Side-chain changes in a nanobody against a Geoalkalibacter nucleotidyltransferase domain

The starting design is a 122-residue nanobody that sits against the helices and loops of a nucleotidyltransferase domain-containing protein from Geoalkalibacter. All structures and outcomes here are computed predictions, and none has been measured.

Target sequence: MKPILERSRPSVSVVDFSREQLMARLRALLGGEILVSAWLIGSCARGDAKPWSDIDLILVRETDLPFVERPRLFPCLDEMGVPVDLLVYTPEEFSALENHPTSFWRQAQKERLRLI

Starting nanobody: QVQLQESGGGLVQAGGSLRLSCAVSGSIFNIILMGWYRQAPGKQREFVASIASNGKTNYRDSVKGRFTISRDNAKNTVYLQMNSLKPEDTAVYYCNAVQLIDEEIGGLPQYWGQGTQVTVSS

This is the structural model for those sequences.
Amino acid sequence: MKPILERSRPSVSVVDFSREQLMARLRALLGGEILVSAWLIGSCARGDAKPWSDIDLILVRETDLPFVERPRLFPCLDEMGVPVDLLVYTPEEFSALENHPTSFWRQAQKERLRLI
Amino acid sequence: QVQLQESGGGLVQAGGSLRLSCAVSGSIFNIILMGWYRQAPGKQREFVASIASNGKTNYRDSVKGRFTISRDNAKNTVYLQMNSLKPEDTAVYYCNAVQLIDEEIGGLPQYWGQGTQVTVSS
């Protein structure tokens, strides 16, 4: 019989905080960063997060970095203690995606909560 | 799989004009944004102008009123008309394209041309 590794609840979880507490902590961490805007999306924004849920963010700033490299601009978010998934767009890309939405982007637009 | 070819750079006197072209070829579906960036010696690459698939444009403040970005969808070519050129516009100009190939966030590749030199003499 192979033991199944039972996934325990993480020691720090998004469900340990109210949405307002999560947003306040995120604003504090992001307050020193160069940003045009910042948005909470996903299950934390909807209010249906599970103990294992990530924090999902859209961040908007100018950069010439390739899309996949941009999350490294925000090492401050490692201090959340919960995995943070970052989507970092330039203002031009952000505007273009609003005009050409995918199913993901349409859902994100409905649920997003402004942080900055 | 997207290839960008710039042309139209050169040497021009202050007050003059140039028109840059960027031809896009290869797997060109769902290019949602095209634009121009520039890099002067010793400086970071900076945004100049962009045009989205729906025709919406955006410009760096210092070029507004002097530069015009436009697109010919039939030819998959983007143009930058540069008027009233100043010595501070001297740079290598790069064409950029952003493609949406996946609904997932990892499917937003960028492509760059090799650049074209613009030199504005006083």

Numbering runs sequentially along each chain, with no antibody scheme. In the binder's CDR1, N30 hydrogen-bonds to target H100, I32 rests on target L97 and H100, and L33 lies across target E92 and E93. Binder F47 (framework) and S50 (CDR2) also meet target E92, while binder K56 hydrogen-bonds to target S95. In CDR3, V98 covers target E93, E103 engages target T102 and S103, L108 lies against target F67 and Y89, and Q110 hydrogen-bonds to the backbone of target L65. Every replacement below is in the binder.

Here is what L33M, S50R and A52D are predicted to do together: they lower affinity. Binder L33 and S50 sit against target E92, and A52 grazes target A96, but the variant has no reliable placement. Arginine might seem to suit a glutamate, yet its bulk, or the new aspartate beside an alanine, may fit poorly.

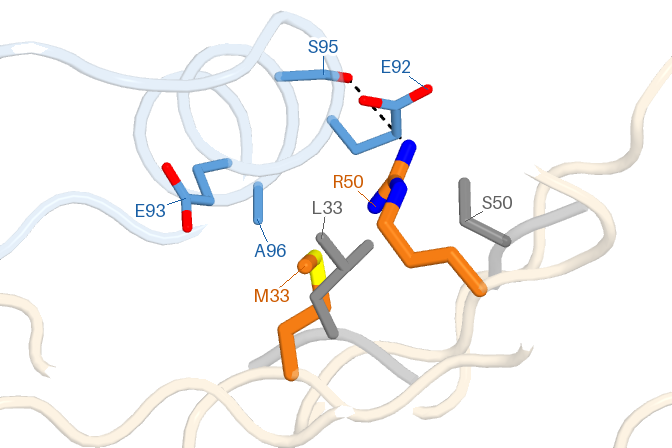
L33M and S50R near target E92, E93, S95 and A96, with old side chains gray, new ones orange and target residues blue. Here and below, any dashes link polar atoms that lie close in one sampled model; the text counts only contacts that most of the models share.

The expected outcome of S50G with G106N is a loss of binding. Glycine removes the CDR2 side chain that meets target E92, and asparagine adds bulk where CDR3 skims target F67. The model cannot settle on a pose, and either change could be responsible.

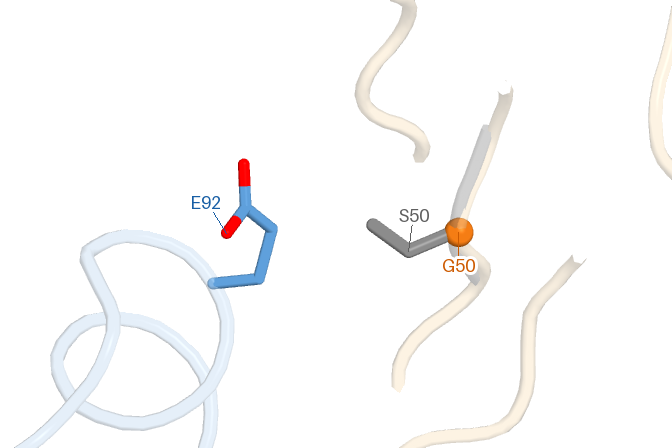
S50G beside target E92, with the variant laid onto the earlier design's pose.

Under F29S, M34T and Q110P, the interface is predicted to weaken. Binder F29 and M34 make no steady target contact, though they may support CDR1. Proline cannot supply the side-chain hydrogen bond from binder Q110 to the target L65 backbone. The resulting pose is too uncertain to separate these effects.

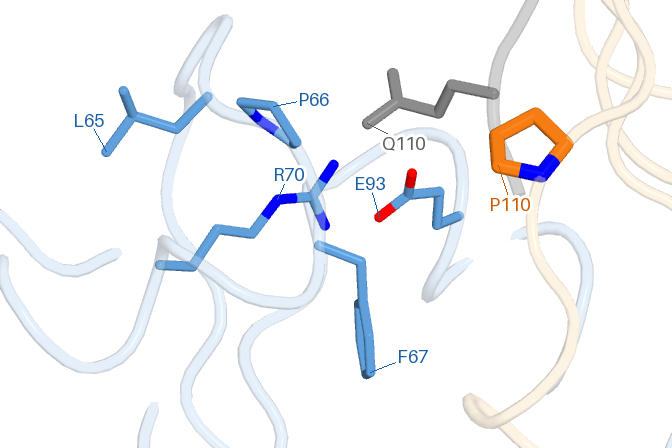
Q110P near target L65, F67, R70 and E93.

Relative to the best design so far, G106A is predicted to bind about the same. The glycine only brushes target F67, whereas alanine rests against target F104. A methyl group seems to fit here without a net benefit, and the starting design is retained.

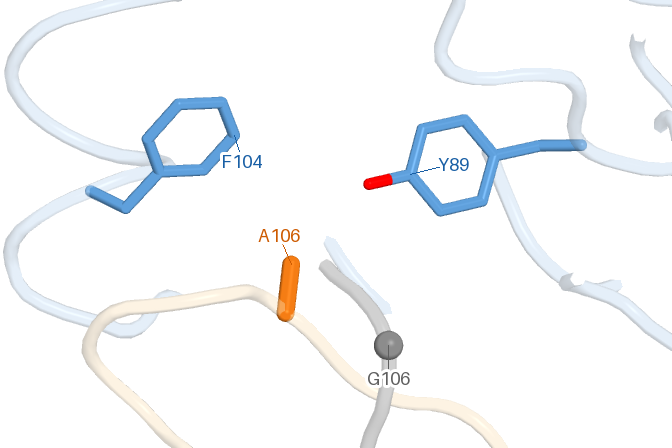
G106A near target Y89 and F104, with the old binder laid onto the new pose.

The modeled complex suggests that L33G with N54S loosens binding. Binder N54 has only a glancing contact with target N99, while L33 covers target E92 and E93. No dependable pose emerges. Losing the leucine is the more plausible cause, since glutamates offer nonpolar stems to lean on as well as charged tips.

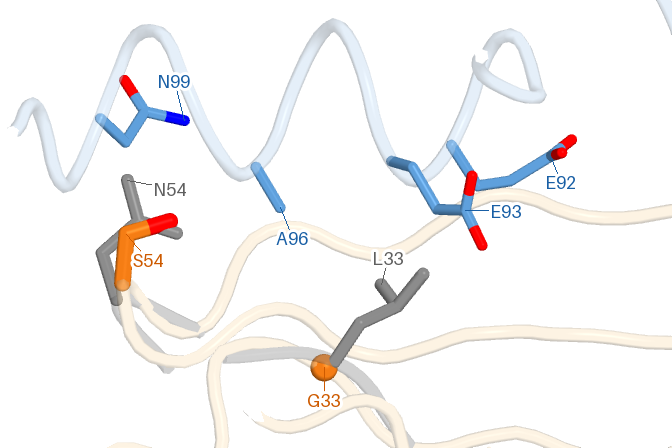
L33G and N54S near target E92, E93, A96 and N99, with the variant laid onto the earlier design's pose.

Together, I28L and I105R raise predicted affinity. Binder position 28 makes no steady contact with either side chain. In CDR3, I105 merely grazes target L87, whereas the longer, positive arginine forms a salt bridge with target D85. Binder L108 also gains contact with target E93. The bridge is a plausible contributor, and both replacements are carried forward.

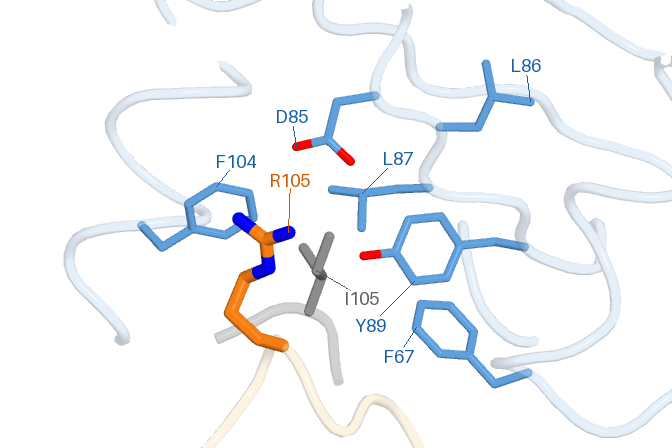
I105R near target F67, D85, L87, Y89 and F104.

The predicted outcome of L108F with Q110Y is a large loss of binding. Binder L108 fits among target F67, Y89 and E93, with Q110 bonding to the target L65 backbone nearby. The variant cannot be placed with confidence, perhaps because rigid rings crowd a space that suits leucine and a slender amide.

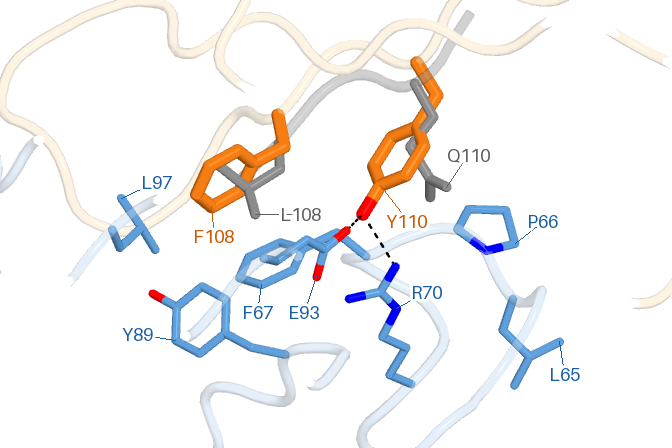
L108F and Q110Y near target L65, F67, R70, Y89 and E93.

Under Q110N alone, the interface is expected to become weaker. Asparagine keeps the amide but is one methylene shorter, so in this design it may fall short of the target L65 backbone. With no trustworthy pose for the variant, that remains an inference.

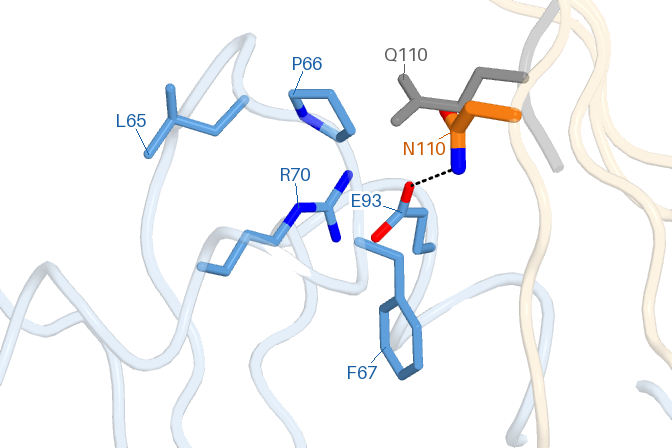
Q110N near target L65, P66, F67, R70 and E93.

Relative to the best design so far, the variant with N58S, Q99R and G107L is predicted to bind better. In CDR3, leucine lies against target F67, which glycine hardly reached, a natural nonpolar pairing. Binder position 58 trades a light touch on target S95 for one on E92, and binder position 99 still lacks a steady contact. Framework R45 and W112 now meet target D64, and binder S50 settles against target E92, while binder A52 leaves target A96. All three replacements are kept.

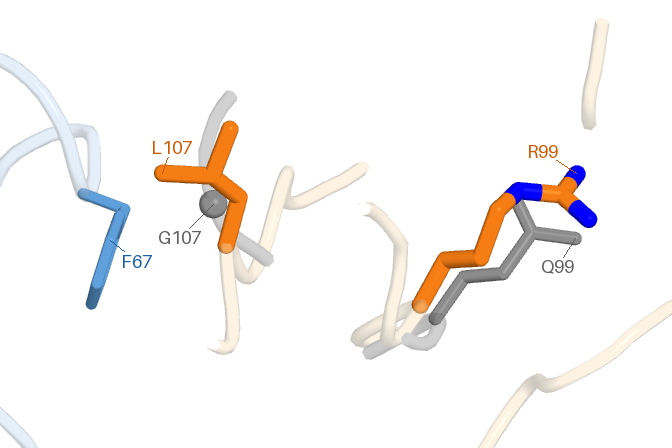
G107L and Q99R, shown with target F67.

In this new background, the modeled complex suggests that Q110N tightens binding. Binder Q110 now bonds to target R70, and the shorter asparagine bonds to target E93. The binder E103 backbone gains a hydrogen bond to target T102, while binder L100 loses its hold on target L97. The replacement that hurt earlier is now kept, probably because the intervening changes have shifted its surroundings.

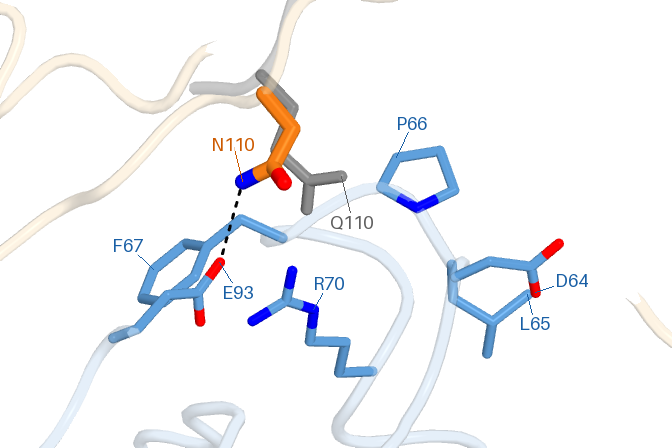
Q110N near target D64, L65, F67, R70 and E93.

The combination of E104G, L107Y and P109G raises predicted affinity. Tyrosine keeps the contact with target F67 and extends to target L87. Binder E104 and P109 only skim the target, and glycines there may let CDR3 relax. Binder N110 gains a hydrogen bond to the target F67 backbone, although binder E103 loses a backbone bond to target F104 and binder L108 leaves target L97. The three are carried forward together.

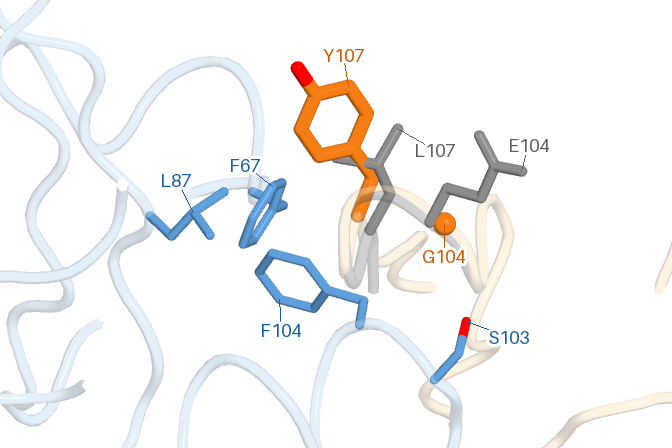
L107Y and E104G near target F67, L87, S103 and F104.

The expected outcome of L100H, R105I and Y107V is a large loss of binding. The new histidine rests on target T102, where leucine made only passing contact. Binder R105, by now without its salt bridge, touches the target lightly, as does isoleucine. Valine keeps target F67 but gives up L87, and binder S50 loses target E92. Reduced coverage of the nonpolar patch may explain part of the drop.

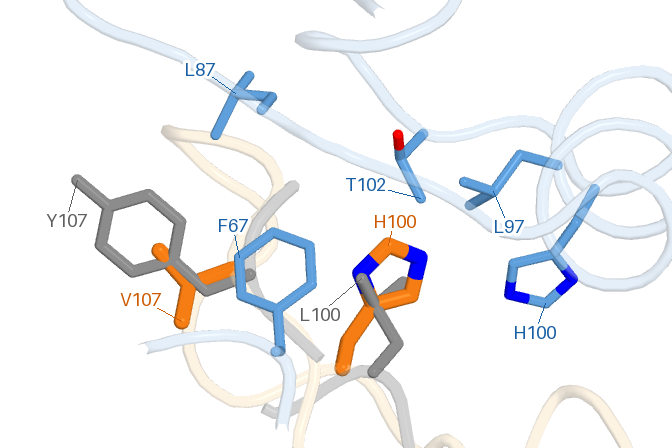
L100H and Y107V near target F67, L87, L97, H100 and T102.

Under S58N, R105T and N110Q, the predicted interface is neither stronger nor weaker. Binder positions 58 and 105 remain at the fringe of the contact. Glutamine at 110 keeps the bonds to the target F67 backbone and E93 but misses R70. Either amide seems workable in this setting, and the best design so far stands.

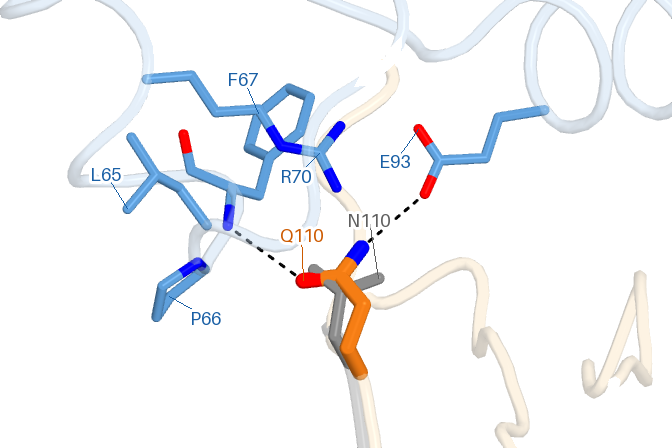
N110Q near target L65, P66, F67, R70 and E93.

Relative to the best design so far, L33T with N54L and R105Y is predicted to bind far worse. Binder L33 spans target E92, E93 and A96, but threonine reaches only A96, and binder K56 loses its bond to target S95. The light contact of binder position 54 moves from target N99 to H100, and that of 105 is unchanged. A looser grip on this helix is the likely explanation.

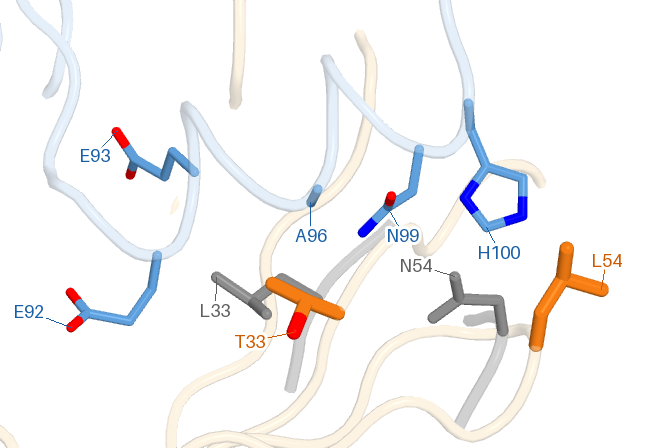
L33T and N54L near target E92, E93, A96, N99 and H100.

Modeling suggests that I32F, E103Q and L108Y greatly loosen binding. Binder I32 nestles against target A96, L97 and H100, E103 holds target T102, and L108 fits among target F67, Y89 and E93. The variant finds no convincing pose. Glutamine preserves the shape of glutamate, so the bulky rings are the likelier culprits, though neither is tested alone.

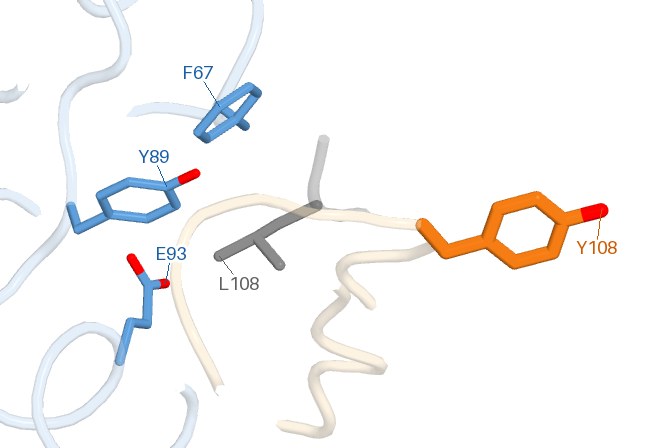
L108Y near target F67, Y89 and E93, with the variant laid onto the earlier design's pose.

I32N with G106V sharply lowers predicted affinity. Asparagine puts a polar group against target A96 and L97, where isoleucine fits. The binder G106 backbone now hydrogen-bonds to target Y89, and branched valine may hinder that close approach, although alanine was tolerated in the starting design. The variant's position on the target is unresolved.

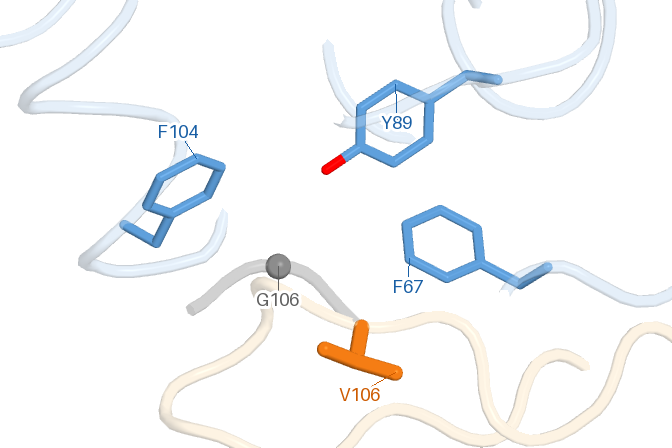
G106V near target F67, Y89 and F104.

The predicted outcome of K56N, G104W and R105L is a loss of binding. Asparagine loses the lysine's hydrogen bond to target S95 and only brushes target N99. Despite its size, tryptophan just grazes target S103 and F104, while leucine repeats the arginine's light contacts. The lost bond or a constrained CDR3 could contribute, but the contacts do not settle the cause.

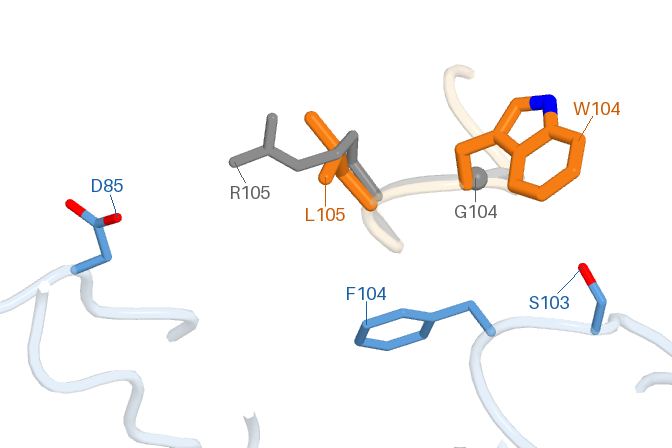
R105L and G104W near target D85, S103 and F104.

Under K56S, E103S and G104P, the interface is expected to stay about as strong. Binder position 56 again loses its bond to target S95, binder S103 keeps only a faint contact with target T102 and F104, and proline skims target F104 as glycine did. The lost hydrogen bonds therefore seem dispensable, unless something such as a stiffer loop compensates. These replacements are not kept.

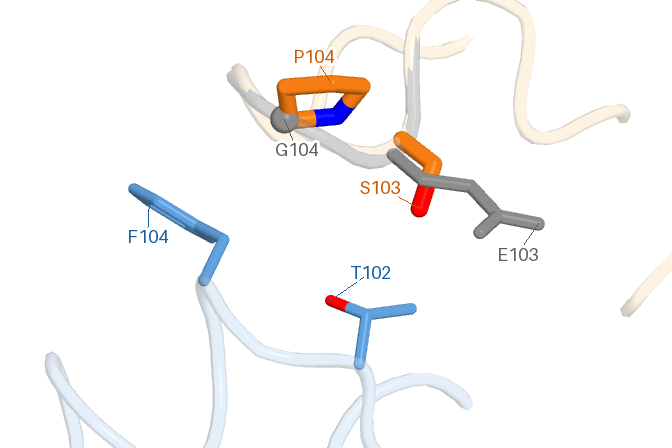
E103S and G104P near target T102 and F104.

The best design overall carries I28L, N58S, Q99R, E104G, I105R, G107Y, P109G and Q110N. It is predicted to bind far better than the start, with a confidently modeled interface.

Final nanobody: QVQLQESGGGLVQAGGSLRLSCAVSGSLFNIILMGWYRQAPGKQREFVASIASNGKTSYRDSVKGRFTISRDNAKNTVYLQMNSLKPEDTAVYYCNAVRLIDEGRGYLGNYWGQGTQVTVSS

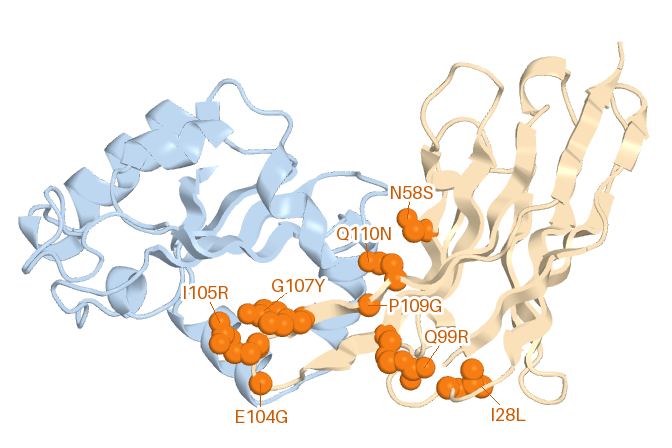
The final complex, with the target pale blue, the binder pale orange and side chains that differ from the start as orange spheres.

On this target, the predictions favor covering the patch of F67, L87 and Y89 with a large side chain at binder 107, best seen with tyrosine, and leucine at 108. A small residue at binder 106 suits the close backbone approach to target Y89. Binder 110 favors an amide that can reach the target F67 backbone and E93, with the preferred length depending on the surrounding loop. Along the target helix from E92 to L97, the favored binder residues are aliphatic I32, L33 and V98, supported by F47 and a small S50. Framework Y37, R45 and W112 gather around target D64, with R45 forming a salt bridge, though these positions were never varied.

Binder positions 56, 58 and 103 to 105 appear more forgiving. The predictions argue against aromatic rings at binder 32, 108 or 110, a polar residue at 32, a short one at 33 or 107, and valine at 106. Most of these cautions come from combined replacements, so the share of each position remains uncertain.